Interviewer: The target is dihydrofolate reductase: MLGGKRITLIAAMARNRAIGRDGGLPWHLPRELKHFKAITLGHAIVMGRRTWESIGRPLPGRQNIVVSRDRSFLAGGCDVADSLERAVSLARGAEVMIIGGGQLYAEALAHADRMVLTVVDCEPAADTWFPPWREQEWRETLLRTERADDSNPLDYRVIELTRRSGPDETSPVPGTADRPPA

The starting minibinder is: MDGFREARSPDEAVEAMRRWFERNRARFEGLQFGASLQNYVRHEQEAGRREQSFEAVIREYLDLL

Here is the predicted structure of the unmutated complex.
């Protein structure tokens, strides 16, 4: 939660948490782009300036909010905010979706109620990564698995992570096996 | 060049498309030739999909957004 709104991180990452190299994605998965569109439509989306410049336009059917500390920065069709907190205050609706990049994910993770992560079956060279998280704080659900085909050359799975609330949720017992180390 | 047929590499395809896009910006209100589209073009060329025009590829990319 931040500013009374639910915070969801939406990301596609490799097994090593890589999310970008040279301002672009390190893979080509049109079917994953369709998933991203389907899950974000109708919501406020918050992104960093580099992510916005990479996409090249406002994403239709969503309130586009760009975070930039540059007071002269303008993005046609977008709201501009100088902080994550300011971006969330500008967001319409009860849920705000953080769509990258790596610095914004790292800032938002502490406030996140939910993450929807596409885990692509590769370990590419990268210069940007999704932040690590504490697995005991999160309940993981497998949403689906997708196999490579002619148009989508890599296997991937989509997982949902929801932040565990209070003592009433099932949590790993201290000293028992959590997930094995990767 | 208004398609992939003559491009011999992903980099040639991106550069040819960049030049075509600059001449045809009016067809694509507000679109910038950003890294995401460039990567899409590289991978389409690598995949051997050379029958489509640059306009068709950009519209396909936009439909995914």

Designer: Every structure and effect on binding described here is computed, not measured.

Interviewer: The first design makes N39->A in binder helix 2 and V57->I in helix 3. N39 grazes target G24 and L25, while V57 has no stable contact. Does predicted binding go down?

Designer: No, it goes up, and this design becomes the parent. A39 only brushes target L25, and I57 still makes no lasting contact. The contacts don't explain the gain, and neither mutation can be credited alone.

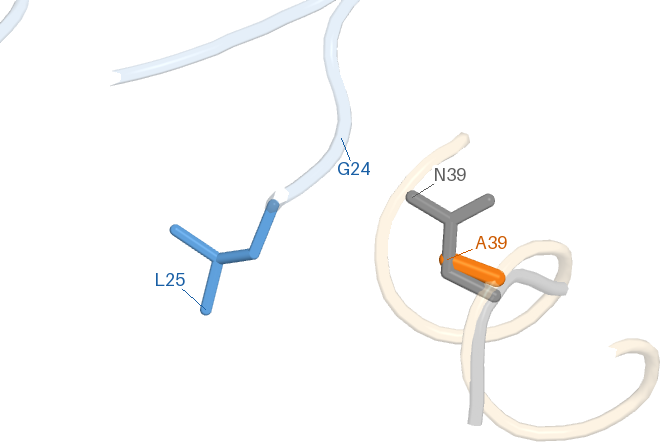
N39->A beside target G24 and L25, with the old side chain gray, the new one orange and target residues blue. These views use one predicted model apiece and draw its polar contacts as dashes; the discussion ignores those that don't recur across predictions.

Interviewer: In helix 2, S36 hydrogen-bonds to target S54, which L37 skims. Do S36->L and L37->T leave the target more firmly bound than the parent does?

Designer: No, far less firmly in the prediction, so the parent stays. L36 keeps a backbone bond to target S54 and spreads onto G24, L25 and I55, while T37 makes little contact. Binder L65 loses its packing against target I55 and R57, which may outweigh the new contacts.

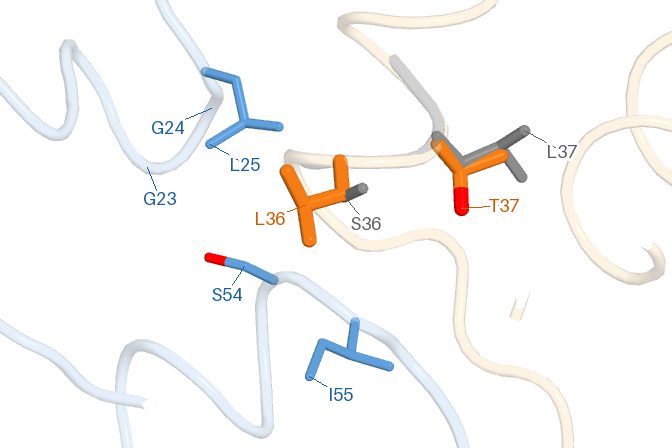
S36->L and L37->T near target G24, L25, S54 and I55.

Interviewer: L64, in helix 3, nestles against target P30, L33 and K34. Does L64->Q reduce affinity?

Designer: Yes, predicted affinity drops sharply, and leucine stays. Glutamine only grazes target H28, L33 and K37, and binder E44 loses its hydrogen bond to H28. A polar amide probably suits this largely nonpolar patch of helix poorly.

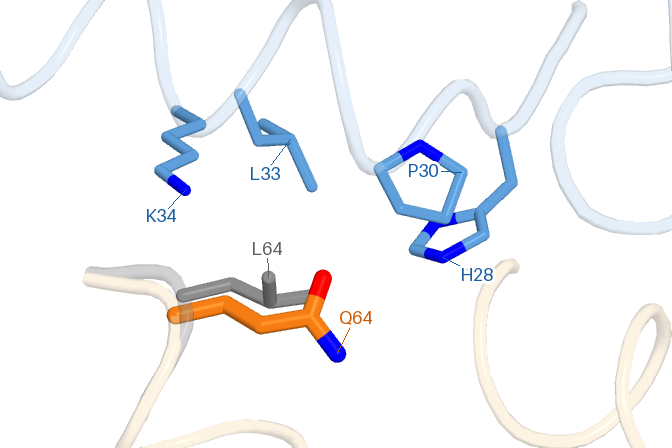
L64->Q with target H28, P30, L33 and K34.

Interviewer: A35, in helix 2, rests on target G23 and S54, bonding backbone to backbone with S54. Is A35->Q better, worse or a tie?

Designer: Worse, as computed, so it is dropped. Glutamine keeps that bond and lies against target G23 and G24, but stops packing on S54. Alanine may simply fit more neatly so close to the target's backbone.

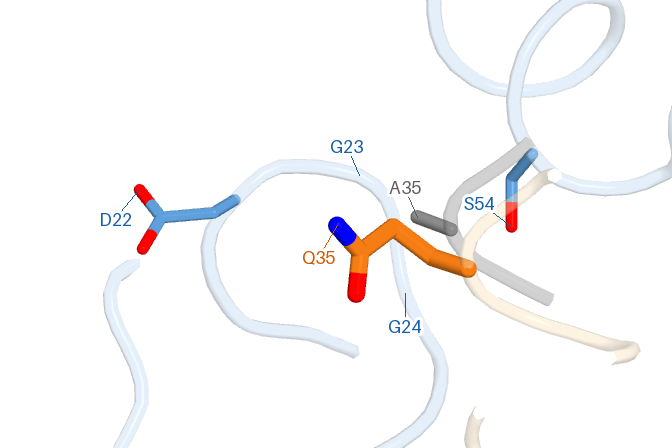
A35->Q with target D22, G23, G24 and S54.

Interviewer: Y40 in helix 2 leans on target H28, and D63 in helix 3 just reaches target K37. Would Y40->A with D63->E strengthen the grip?

Designer: Yes, modelled binding strengthens, making this the parent. A40 still meets target H28, and E63 still skims K37. Binder H43 trades target W27 for P153, and some packing on target G23 and G56 goes. The tyrosine ring appears dispensable, though either mutation could supply the gain.

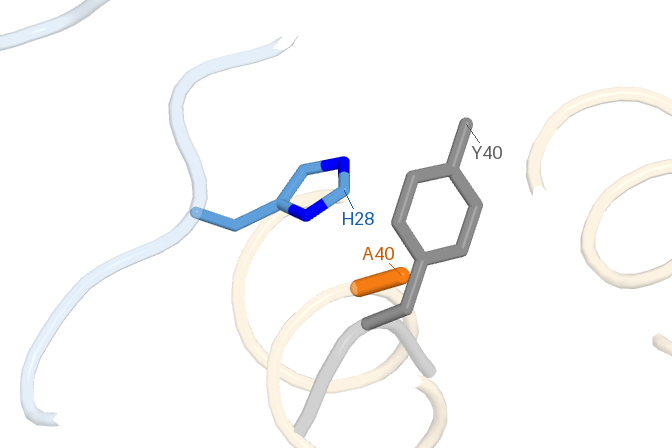
Y40->A beside target H28.

Interviewer: Binder loop residue G34 lightly touches target E53 and S54, and L64 sits on target P30, L33 and K34. After G34->Q and L64->M, does binding go down?

Designer: Yes, it is predicted to fall a long way, and neither is kept. Q34 hydrogen-bonds to the backbone of target S54, while M64 loses K34. The binder shifts, breaking the backbone bonds from its Q32 and A35 to target G56 and S54. Losing glycine's flexibility or leucine's branched shape could be responsible.

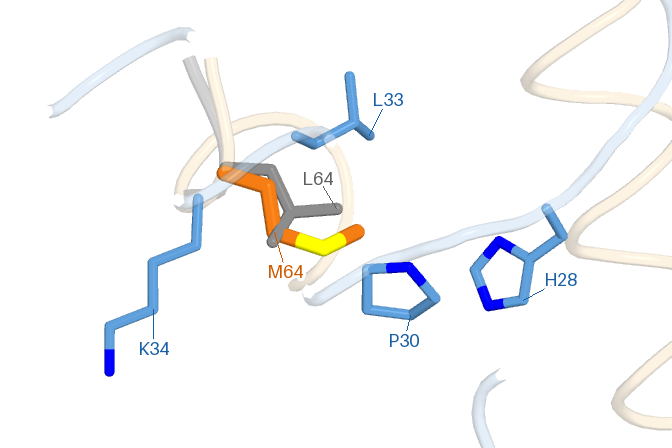
L64->M with target H28, P30, L33 and K34.

Interviewer: Q32, in that loop, packs against target G56 and bonds to its backbone. Y61, in helix 3, bonds to the backbone of target I55. Do Q32->R and Y61->L hold the target more firmly?

Designer: No, the expected hold is much weaker, so the parent stands. No reliable bound arrangement emerges, leaving no contacts to interpret. Arginine might be unwelcome near target R57, or the aromatic ring at 61 might be missed.

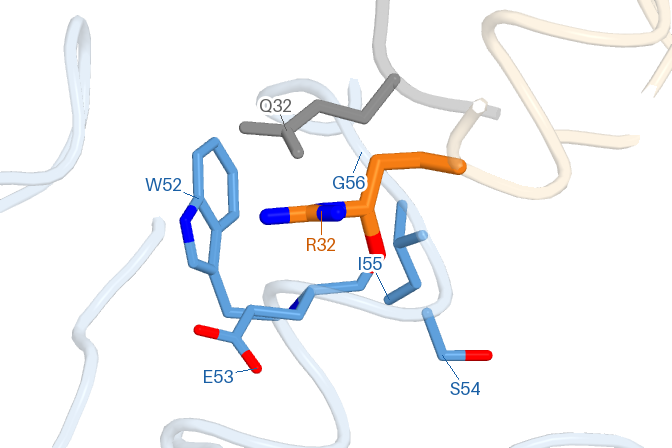
Q32->R with target W52 through G56.

Interviewer: L65, at the binder's tip, lies against target I55, R57 and L59, and its backbone bonds to R62. Does L65->E reduce affinity?

Designer: Yes, computed affinity decreases greatly, and the mutation is discarded. Again the binder cannot be placed with confidence. Despite the nearby arginines, putting a charge against target I55 and L59 may be too costly.

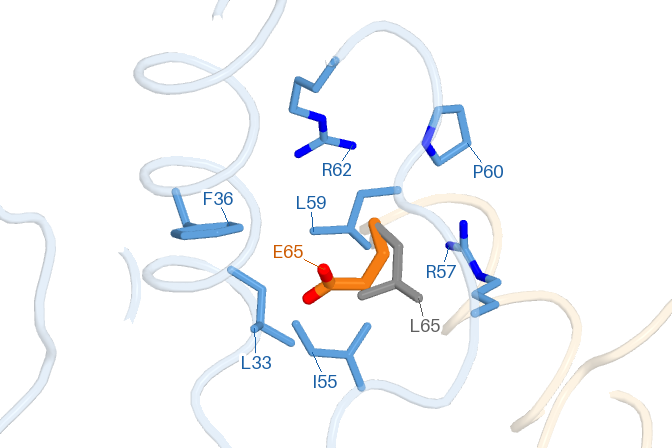
L65->E among target I55, R57, L59 and R62.

Interviewer: How would you tag L37->Q, where the helix 2 leucine hardly meets target S54: better, worse or tie?

Designer: Far worse in the prediction, so the parent is unchanged. Q37 adds a hydrogen bond to the backbone of target I55, yet binder L65 loses its packing on I55 and R57. The design containing L37->T shows the same loss, suggesting that leucine here helps position the binder's tip.

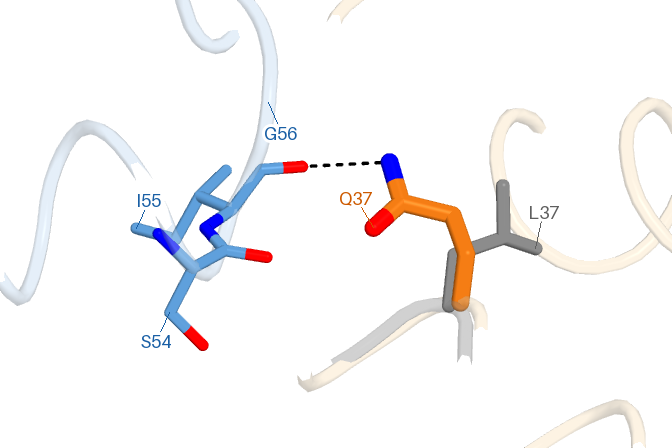
L37->Q beside target S54, I55 and G56.

Interviewer: Y61->F removes the hydroxyl from the tyrosine that bonds to target I55, and L65->Q replaces the leucine on target I55, R57 and L59. Would they strengthen the grip?

Designer: No, predicted binding stays roughly where it is, and the parent remains. F61 merely brushes target I55, but Q65 bonds to that residue's backbone and to R57, retaining the R57 and L59 packing and the R62 bond. A neutral amide may thus compensate for the lost hydroxyl without the cost of glutamate's charge.

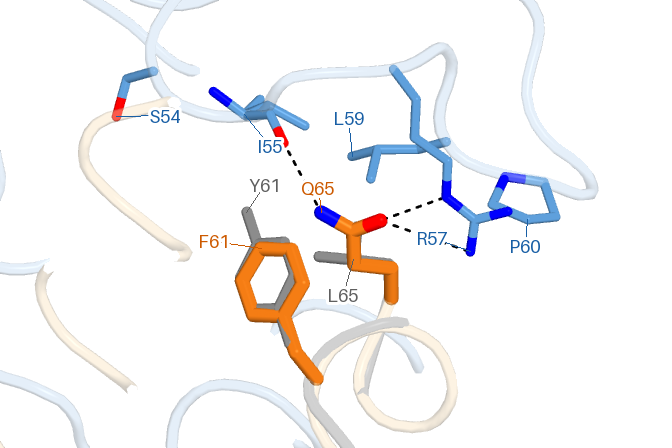
L65->Q and Y61->F with target I55, R57 and L59.

Interviewer: E29 sits in a binder loop, with no persistent target contact. After E29->P, does binding go down?

Designer: No, computed binding goes up, and this becomes the parent. P29 makes no steady contact either, so the interface offers no explanation. Proline restricts the backbone and might steady the loop carrying binder L31 and Q32.

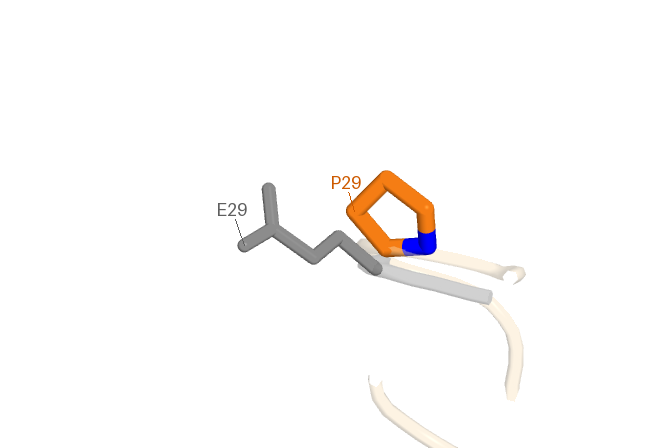
E29->P, with no target residue close enough to draw.

Interviewer: Q32 and S36 form backbone bonds with target G56 and S54, respectively. Do Q32->A and S36->M leave the target more firmly bound?

Designer: No, far less firmly by prediction, and both are dropped. The bound arrangement is too uncertain to read. Both designs that enlarge S36 fare badly, hinting at limited room, but each carries another mutation.

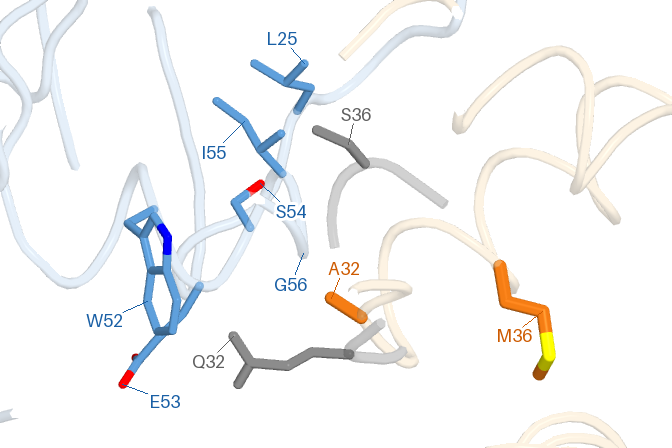
Q32->A and S36->M, laid onto the earlier design's pose, near target L25, S54 and G56.

Interviewer: A35 now rests on target G24 and S54, still with its backbone bond to S54. Does A35->P reduce affinity?

Designer: Yes, modelled affinity decreases, so alanine stays. Proline lies against target G23 and S54, but the bond disappears. It has no backbone amide hydrogen to donate, which probably contributes.

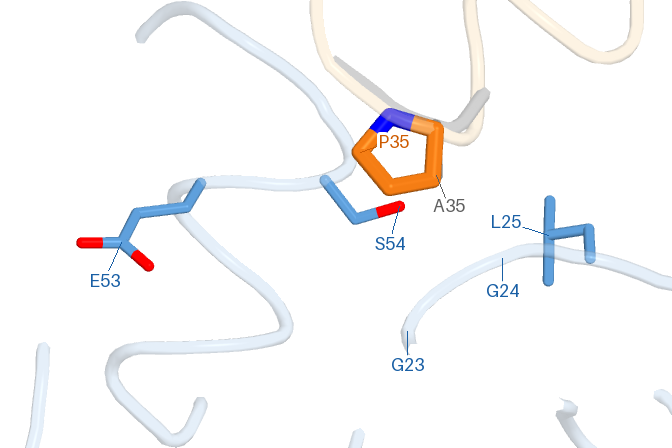
A35->P with target G23, G24, L25 and S54.

Interviewer: Take A35->P at that same contact together with Q45->Y, at a helix 2 position with no regular target partner. Better, worse or tie?

Designer: Worse than the parent, as predicted by the computation, and neither is carried forward. P35 touches target G23, G24 and S54 without the backbone bond. Y45 finds no stable contact and apparently cannot make up the loss.

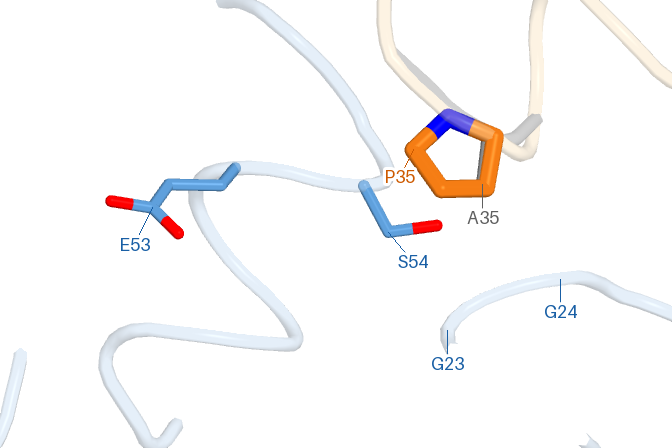
A35->P with target G23, G24, E53 and S54.

Interviewer: A35->G removes the methyl beside target G24 and S54, and A40->P changes the residue on target H28. Would that strengthen the grip?

Designer: No, the predicted grip weakens, and the parent holds. G35 keeps the backbone bond but loses the packing. P40 still meets target H28, while binder H43 loses a bond to the backbone of target S151. The missing methyl may matter, and both glycine and proline can destabilize a helix.

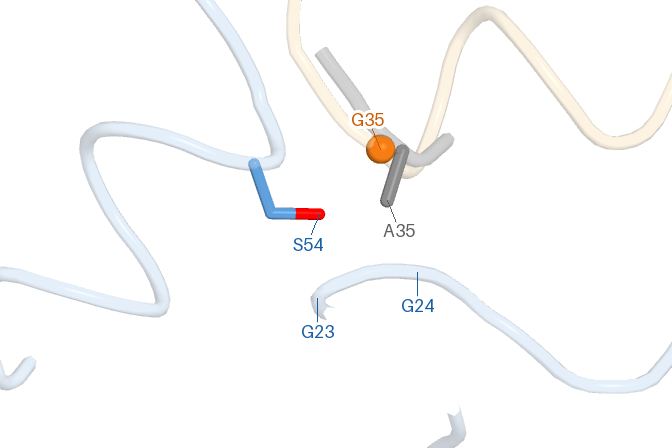
A35->G with target G23, G24 and S54.

Interviewer: With A40 on target H28 and L65 on target I55, R57 and L59, does binding go down after A40->L and L65->Y?

Designer: Yes, it goes down in the model, so neither is adopted. L40 stays on target H28, though binder H43 again loses its S151 bond. Y65 keeps target L59 and R62 but exchanges I55 and R57 for L33. Extra bulk at either position could be the cause.

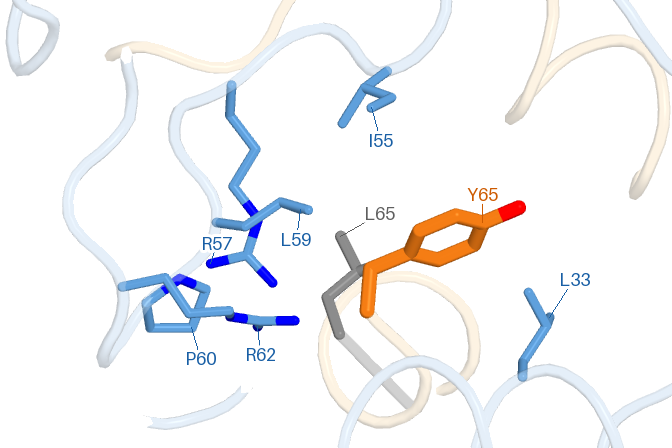
L65->Y among target L33, I55, R57, L59 and R62.

Interviewer: Which design is best overall?

Designer: The one carrying E29->P, N39->A, Y40->A, V57->I and D63->E. It has a confidently modelled interface and is predicted to bind far better than the start: MDGFREARSPDEAVEAMRRWFERNRARFPGLQFGASLQAAVRHEQEAGRREQSFEAIIREYLELL

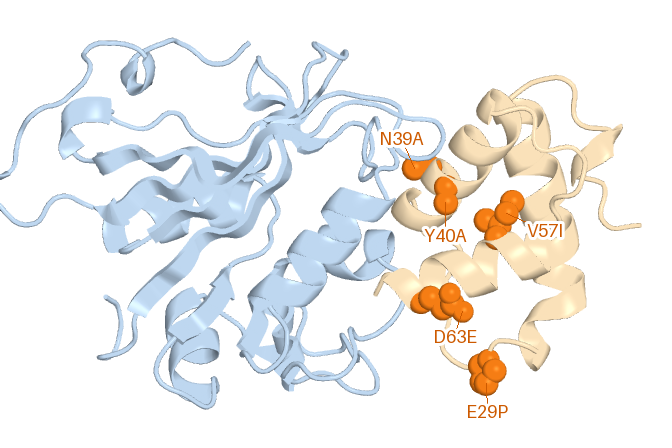
The final complex, with the target pale blue, the binder pale orange and side chains that differ from the start as orange spheres.

Interviewer: What does this target want from a binder?

Designer: The predictions favor backbone hydrogen bonds from binder Q32, A35 and S36 to target G56 and S54, with alanine at 35 and probably small residues at 34 and 36. They favor leucine at 64 against target P30, L33 and K34, and at 65 against I55, R57 and L59, with binder Y61 bonding to I55. Glutamine at 65 is tolerated alongside phenylalanine at 61.

Around these, binder L31 and L62 rest on target R57, alanine suffices at 40 against target H28, and binder H43 and R49 bond to the backbone of target S151 and D150. Proline at 29 and leucine at 37 seem to help indirectly.

The predictions disfavor glutamine at 37 or 64, glutamate at 65, and proline or a long side chain at 35. New contacts seem to be of little use when they displace the backbone bonds or leucine packing already in place.